A binder that lies across exposed beta strands faces a mixed chemical problem: it must cover aromatic and aliphatic side chains while accommodating the polar groups between them. The site on Jacalin-related lectin 9-like, from Caryophyllales, posed this problem to a nanobody, with an acidic loop alongside the strands.

The target sequence, possibly a single domain of the protein: MLKVGPFPSPNRVYSTNNKEGMEIVVWDEKKEKGKLAQMFISYDSQCINSLAFQYIEGDQFTLSPIFGSQNLDAPNFETVTFMDGSDNEYYITRVSGSHGIIDNQKARGLKTLTIETNEKTYGPFGYPYSDTNFNISLGFGDQFGGFHGTASSDIIKSIGVGR

The starting nanobody: QVQLVESGGGLVQAGGSLRLSCAASGFTGLVITMAWYRQAPGKEREWVAAIFVLTNTTRYADSVKGRFTISRDNAKNTVYLQMNSLKPEDTAVYYCNVQSFGRLRQSSNYWGQGTQVTVSA

Predicted structure:
Amino acid sequence: MLKVGPFPSPNRVYSTNNKEGMEIVVWDEKKEKGKLAQMFISYDSQCINSLAFQYIEGDQFTLSPIFGSQNLDAPNFETVTFMDGSDNEYYITRVSGSHGIIDNQKARGLKTLTIETNEKTYGPFGYPYSDTNFNISLGFGDQFGGFHGTASSDIIKSIGVGR
Amino acid sequence: QVQLVESGGGLVQAGGSLRLSCAASGFTGLVITMAWYRQAPGKEREWVAAIFVLTNTTRYADSVKGRFTISRDNAKNTVYLQMNSLKPEDTAVYYCNVQSFGRLRQSSNYWGQGTQVTVSA
Repeated sequence: MLKVGPFPSPNRVYSTNNKEGMEIVVWDEKKEKGKLAQMFISYDSQCINSLAFQYIEGDQFTLSPIFGSQNLDAPNFETVTFMDGSDNEYYITRVSGSHGIIDNQKARGLKTLTIETNEKTYGPFGYPYSDTNFNISLGFGDQFGGFHGTASSDIIKSIGVGR
Repeated sequence: QVQLVESGGGLVQAGGSLRLSCAASGFTGLVITMAWYRQAPGKEREWVAAIFVLTNTTRYADSVKGRFTISRDNAKNTVYLQMNSLKPEDTAVYYCNVQSFGRLRQSSNYWGQGTQVTVSA
């Protein structure tokens, strides 16, 4: 599996404003966990606060942990569903967004996220005024091999995809 | 404390119908998926149908498509399984399943105790 990212790169995840001892969680949600059914995104006006994923593994649904903020009362919470209730399945063709210094966190992280599929575009989620500064094109067909990235207890710090 | 209570099982002739209910209570977080599974004697538990609660999207196992319908009461955490055109091979204990996110960074997976469905030839 070829990985793209994460964005920002690992060297930039540990900003000069990080508090000593802050725990950075690394995740790698590989395709081997089954088909990605849903993705859950919480965000505010400054950044992406949390991500979680639901898979179909064999004949069962499985939820990942919540990566990032555990505050379910975040101002915005959105669900991306890769199935529409018929036998049609959506597949991801592009993941894009912006990263940088998040003013109210005094830390570097994921500010904006957009998920494009063969049928529909979800987002942009997060900070509305950043120019896109990463863009991962998977092209036509189901080339998506899972999400990976990093988070603190408050925010998503980086995101990437496998192919 | 989370509780799942199934009801509506019983004995029915082939070609008949039953409606199962699962009342879910005690949740303090965000309910993500409500589903039905079944287990016949000597077999592994298998998935039957699911609702993705936040999008109200449904999915079915191939063996039940067109015969079973999953639904829920939006005002309550209650899920239903309408089973039509029942066959003897649908005989099983039917289990309700709920997946949720709790307040403690944990995903949770809850099961009911099951309700027997018996379909006679």

Residues were numbered sequentially along each chain, without an antibody numbering scheme. Nothing was measured: the structures were predictions, and each outcome came from comparing computed interfaces. Every design was made from, and judged against, the best so far, called the incumbent.

The first design put serine in place of both Ile32 in CDR1 and Thr55 in CDR2. Ile32 had rested against target Phe40 and Leu63, and Thr55 against target Thr79. The design underperformed the starting nanobody in silico. Ser32 reached Phe40 but not Leu63, while Ser55 hydrogen-bonded to target Thr81, and binder Tyr37 and Ser107 gained hydrogen bonds to the target backbone. These polar gains perhaps failed to repay the lost hydrophobic cover.

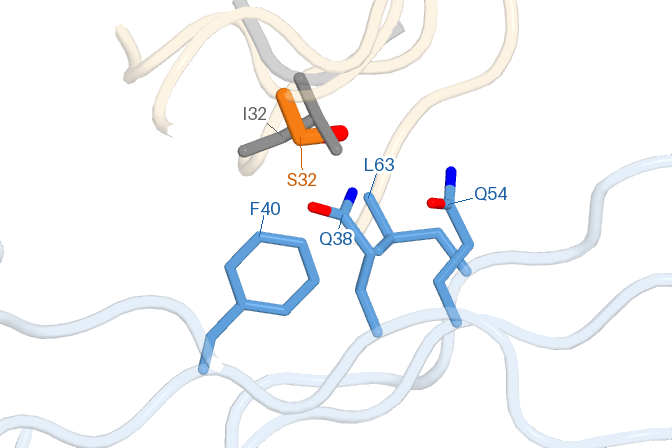
Serine in place of Ile32 near target Phe40 and Leu63, with the old side chain gray, the new one orange and target residues blue. Only one of the repeated predictions is pictured each time, with dashes for its possible hydrogen bonds; the discussion ignores those that don't recur across predictions.

Next came leucine in place of Ile32 and isoleucine in place of its neighbor Thr33. The former had touched target Phe40 and Leu63, and the latter had hydrogen-bonded to target Gln54. In silico, this pair underperformed by a wide margin, and no reliable binding geometry emerged. Isoleucine has no hydroxyl, so an unsatisfied Gln54 was one plausible contributor.

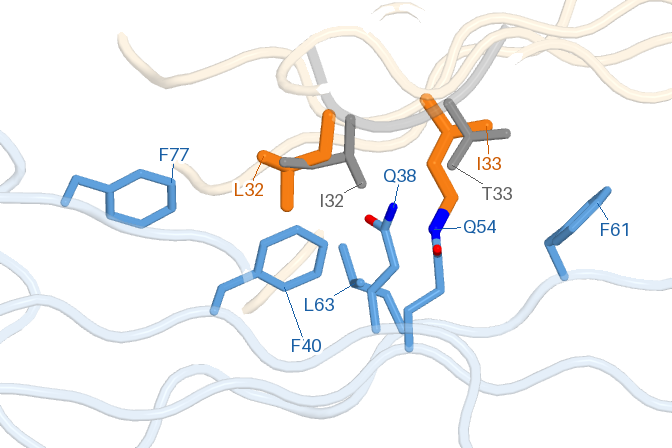
Leucine in place of Ile32 and isoleucine in place of Thr33, with target Phe40, Gln54 and Leu63.

The third design placed phenylalanine at two positions: in place of Ile32, beside target Phe40 and Leu63, and in place of Gly102 in CDR3, which had only grazed target Leu72. It greatly underperformed the incumbent in silico. The nanobody could not be placed with confidence. Either ring may have crowded the interface, or CDR3 may have needed the flexibility of glycine.

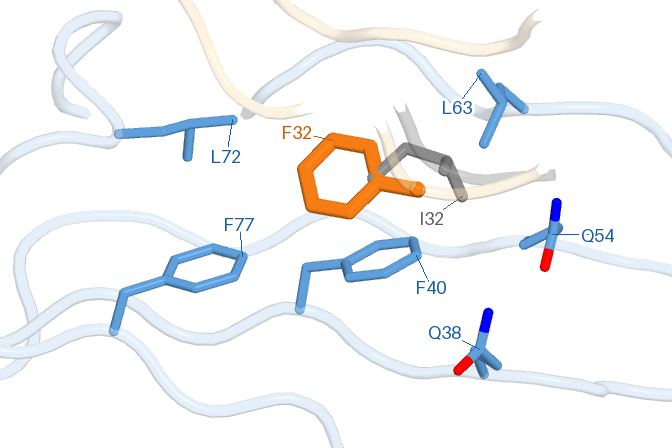
Phenylalanine in place of Ile32, with target Phe40, Leu63 and Leu72.

Asparagine in place of Ile32 was then paired with tyrosine in place of Thr55, changing the residues that met target Phe40 and Leu63 and target Thr79, respectively. Severe underperformance followed in silico, with no trustworthy pose. An amide is costly to bury against hydrophobic groups, although the bulky tyrosine could also have contributed.

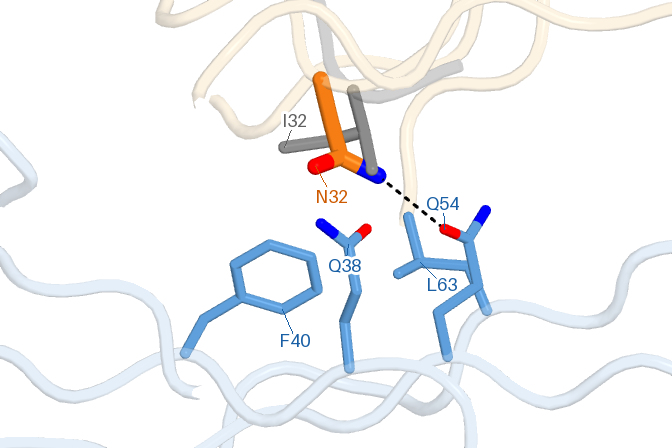
Asparagine in place of Ile32, with target Gln38, Phe40, Gln54 and Leu63.

The fifth design carried only leucine in place of Ile32, presenting an isomer to target Phe40 and Leu63. It underperformed in silico. Leu32 kept both partners, but binder Leu54 lost contact with Phe40, while binder Phe101 gained target Phe77 and framework Glu46 gained target Asp59. Since size and hydrophobicity hardly changed, the position of the side-chain branch probably mattered to the surrounding fit.

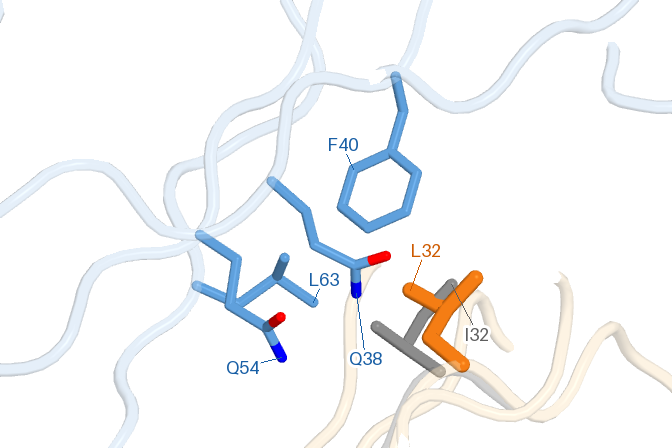
Leucine in place of Ile32, beside target Phe40 and Leu63.

Another design combined tryptophan in place of Thr33, the hydrogen-bond partner of target Gln54, with phenylalanine in place of Leu104, a CDR3 residue that had just brushed target Gln70. This combination underperformed heavily in silico and gave no dependable complex. Tryptophan may have been too large for the space that threonine occupied, but its effect could not be separated from that of the phenylalanine.

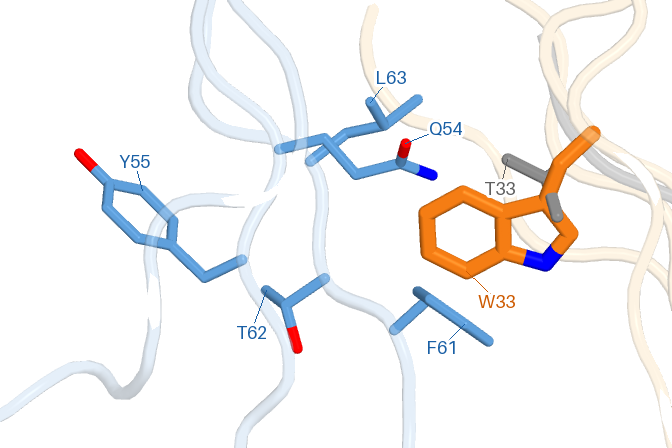
Tryptophan in place of Thr33, laid onto the earlier design's pose near target Gln54, Phe61 and Leu63.

The seventh design had methionine in place of Arg59 in CDR2 and glycine in place of Phe101 in CDR3. On the target, Arg59 had touched Met83, hydrogen-bonded to the Ser86 backbone and formed a salt bridge with Glu89, while Phe101 had nestled among Phe40, Ala52, Leu63 and Ile66. The incumbent far outperformed it in silico. Its pose was uncertain, plausibly because it gave up both a complementary charge and a large hydrophobic contact.

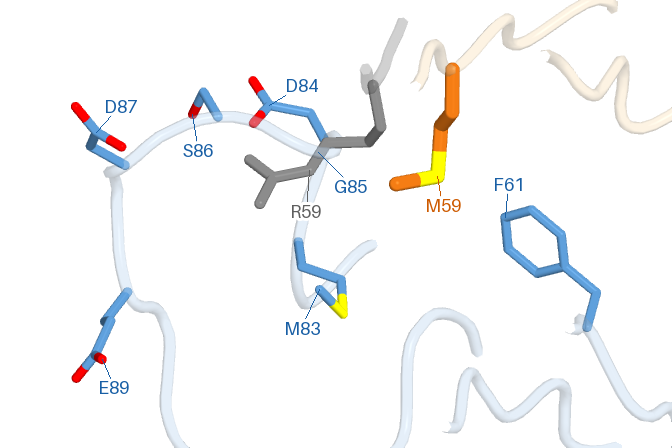
Methionine in place of Arg59, with target Met83, Ser86, Asp87 and Glu89.

Lysine then went in place of both Phe52 and Thr58 in CDR2. Phe52 had lain against target Gln38, Phe61, Thr81 and Met83, whereas Thr58 had scarcely reached target Gly85. The result underperformed sharply in silico, without a credible docking arrangement. Nearby target acids might have welcomed positive charge, but a lysine was probably a poor substitute for a ring against Phe61 and Met83.

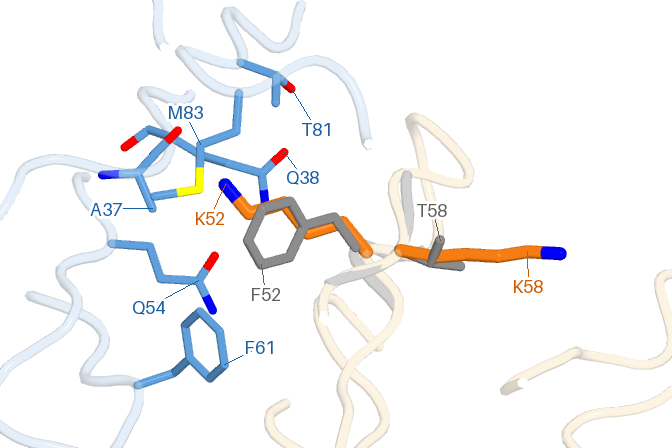
Lysine in place of Phe52 and Thr58, laid onto the earlier design's pose near target Gln38, Phe61 and Met83.

The ninth design, still built on the starting nanobody, put glycine in place of Arg105 in CDR3. That arginine had leaned on target Gln70 and hydrogen-bonded to it through its own backbone. The mutation outperformed the start in silico and was carried forward. Gly105 kept the Gln70 hydrogen bond and added a backbone-to-backbone bond with target Ile66, while binder Ser107 bonded to the backbone of target Leu63. Removing the side chain apparently let the loop settle against the target's main chain.

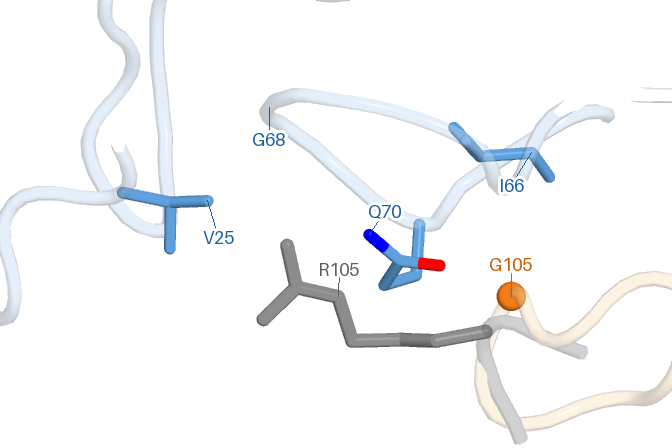
Glycine in place of Arg105, with target Ile66, Gly68 and Gln70.

This incumbent received leucine in place of Ile32 and tyrosine in place of Phe101. Both old residues had touched target Phe40 and Leu63, and Phe101 had also met target Ala52, Ile66 and Leu72. In silico the design underperformed. Those contacts persisted, and Tyr101 added a hydrogen bond to the backbone of target Ser64, but the bonds from binder Gly105 to Ile66 and from binder Ser107 to Leu63 disappeared. The hydroxyl may have shifted CDR3, though Leu32 had already been unfavorable alone and might have explained the decline.

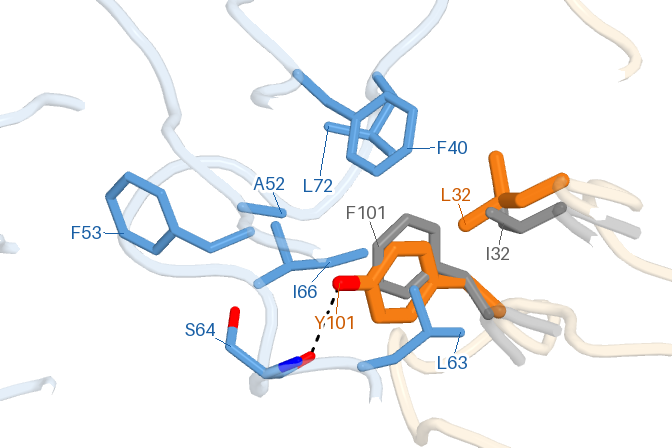
Tyrosine in place of Phe101 and leucine in place of Ile32, with target Phe40, Leu63, Ser64 and Ile66.

The eleventh design introduced isoleucine in place of Thr57 in CDR2 and leucine in place of Gln99 in CDR3. In the incumbent, Thr57 had only skimmed target Met83 and Gly85. Gln99 had contacted target Phe61 and Leu63 and hydrogen-bonded to target Gln54 and the Phe61 backbone. Together the mutations outperformed the incumbent in silico, and both were kept. Ile57 lay against target Thr81 and Asp84, and Leu99 against target Phe61, Thr62 and Leu63. The glutamine's hydrogen bonds vanished, as did those from binder Thr55, Gly105 and Ser107 to target Thr81, Ile66 and Leu63, respectively. Added nonpolar burial likely outweighed these losses, although neither mutation could be credited separately.

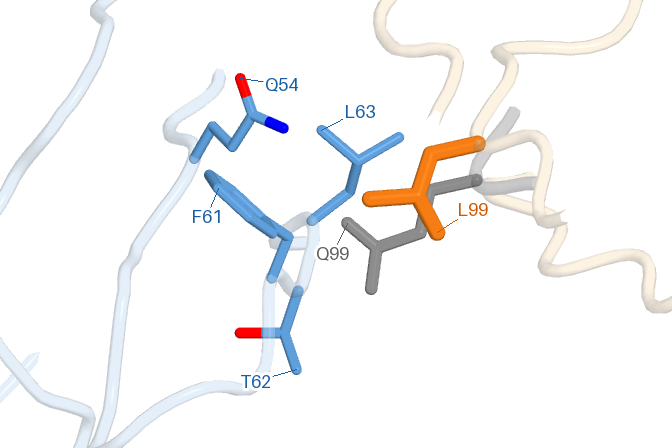
Leucine in place of Gln99, with target Gln54, Phe61, Thr62 and Leu63.

Two CDR3 mutations followed: alanine in place of Ser107, which had touched target Leu63, and aspartate in place of Asn109, which had no consistent target partner. This design outperformed its parent in silico and became the incumbent. Ala107 still met Leu63, and Asp109 likewise found no steady partner. In the binder's CDR2, Phe52 exchanged target Thr81 for Gln54, Thr55 hydrogen-bonded to target Gln38, and Ile57 gained target Met83 as Arg59 lost it. Alanine may have suited a leucine neighbor better than serine did, but the contacts did not clearly explain the gain.

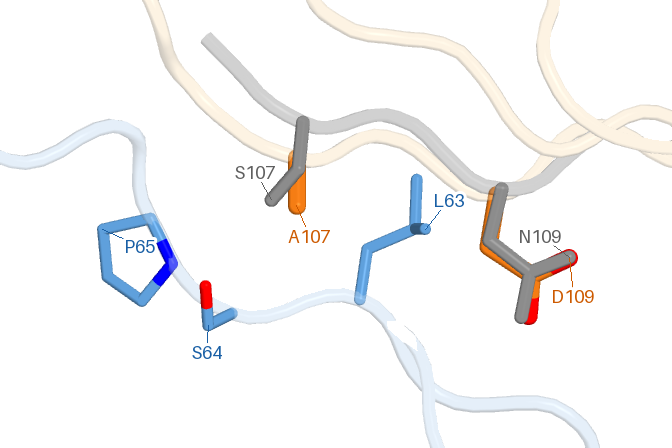
Alanine in place of Ser107 and aspartate in place of Asn109, with target Leu63, Ser64 and Pro65.

The thirteenth design had only tyrosine in place of Thr55, which had hydrogen-bonded to target Gln38 and rested on target Thr79. It underperformed the incumbent in silico. Tyr55 touched target Thr79 and Thr81 and bonded to the Thr79 backbone, but the Gln38 bond was gone. Compact threonine seemed to fit this polar patch better than a long aromatic side chain.

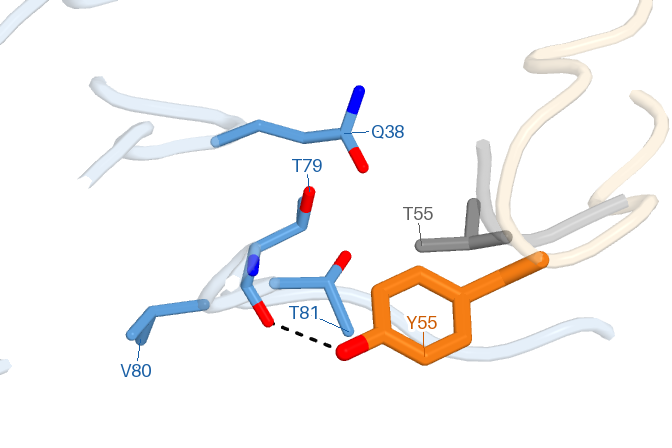
Tyrosine in place of Thr55, with target Gln38, Thr79 and Thr81.

Valine was next put in place of both Leu54 in CDR2 and Phe101. Leu54 had covered target Phe40 and Phe77, and Phe101 had sat among target Phe40, Ala52, Leu63, Ile66 and Leu72. The in silico underperformance was large, and the binding mode was left unresolved. Shortening both side chains probably left the hydrophobic surface around Phe40 poorly covered.

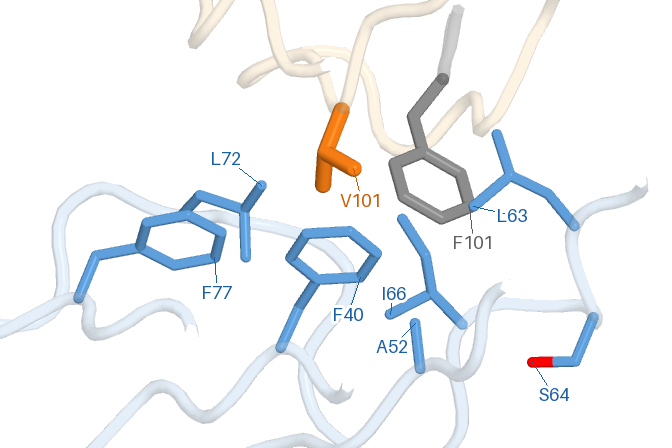
Valine in place of Phe101, with target Phe40, Ala52, Leu63, Ile66 and Leu72.

The fifteenth design revisited leucine in place of Ile32 alone, on an incumbent whose isoleucine still touched target Phe40 and Leu63. Here it underperformed greatly in silico. Leu32 retained both contacts, but binder Phe101 lost Phe40. As in the earlier single mutation, leucine seemed to displace a neighbor from that ring, though this did not fully explain the larger penalty.

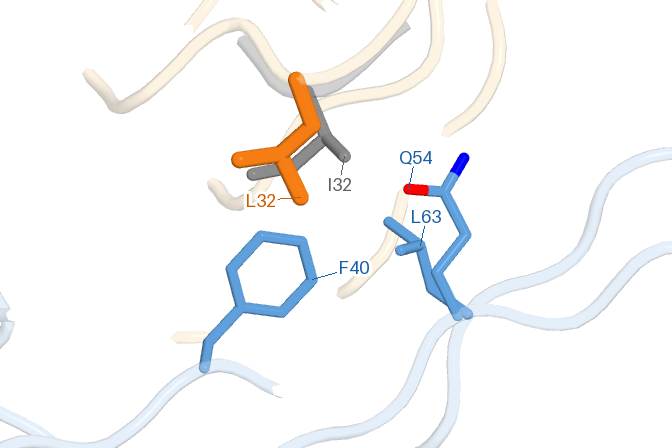
Leucine in place of Ile32, with target Phe40, Gln54 and Leu63.

The best design overall was therefore the twelfth, which far outperformed the start in silico and had a confidently predicted interface. It carried isoleucine in place of Thr57, leucine in place of Gln99, glycine in place of Arg105, alanine in place of Ser107 and aspartate in place of Asn109.

Its sequence: QVQLVESGGGLVQAGGSLRLSCAASGFTGLVITMAWYRQAPGKEREWVAAIFVLTNITRYADSVKGRFTISRDNAKNTVYLQMNSLKPEDTAVYYCNVLSFGRLGQASDYWGQGTQVTVSA

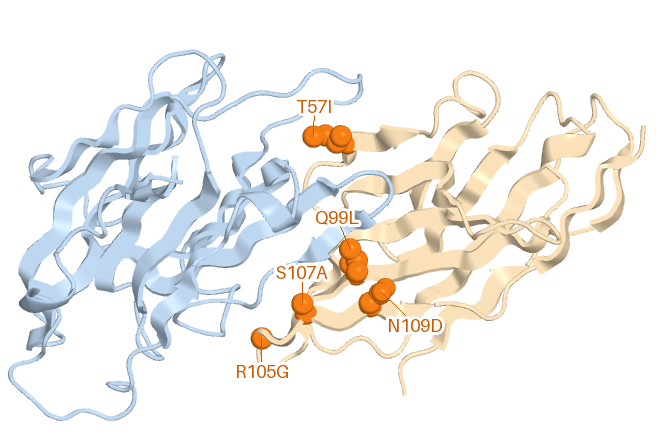
The whole final complex, with the target pale blue, the binder pale orange and the side chains that differ from the start as orange spheres.

The predictions favored closely fitted hydrophobic cover over target Phe40, Phe61 and Leu63. Binder Ile32, Leu54 and Phe101 surrounded Phe40, binder Trp47, Ala50 and Phe52 met Phe61, and binder Leu99 spanned Phe61 and Leu63. The clearest preferences, supported by single mutations, were for beta-branched isoleucine at binder position 32, a compact threonine at 55 and glycine at 105. Nonpolar Ile57, Leu99 and Ala107 were favored only within pairs, as was Asp109. The best model also placed binder Thr33 against target Gln54, and the positive charges of binder Arg59 and Lys65 against target Asp87.

The predictions disfavored reshaping Ile32, even to its isomer, and putting tyrosine at position 55. With less certainty, because those mutations came in pairs, they argued against shrinking Leu54 or Phe101, putting a charge in place of Phe52, or removing the hydroxyl of Thr33 or the charge of Arg59. Extra hydrogen bonds were no dependable guide, and the favored binder added nonpolar contact while preserving the fit around target Phe40.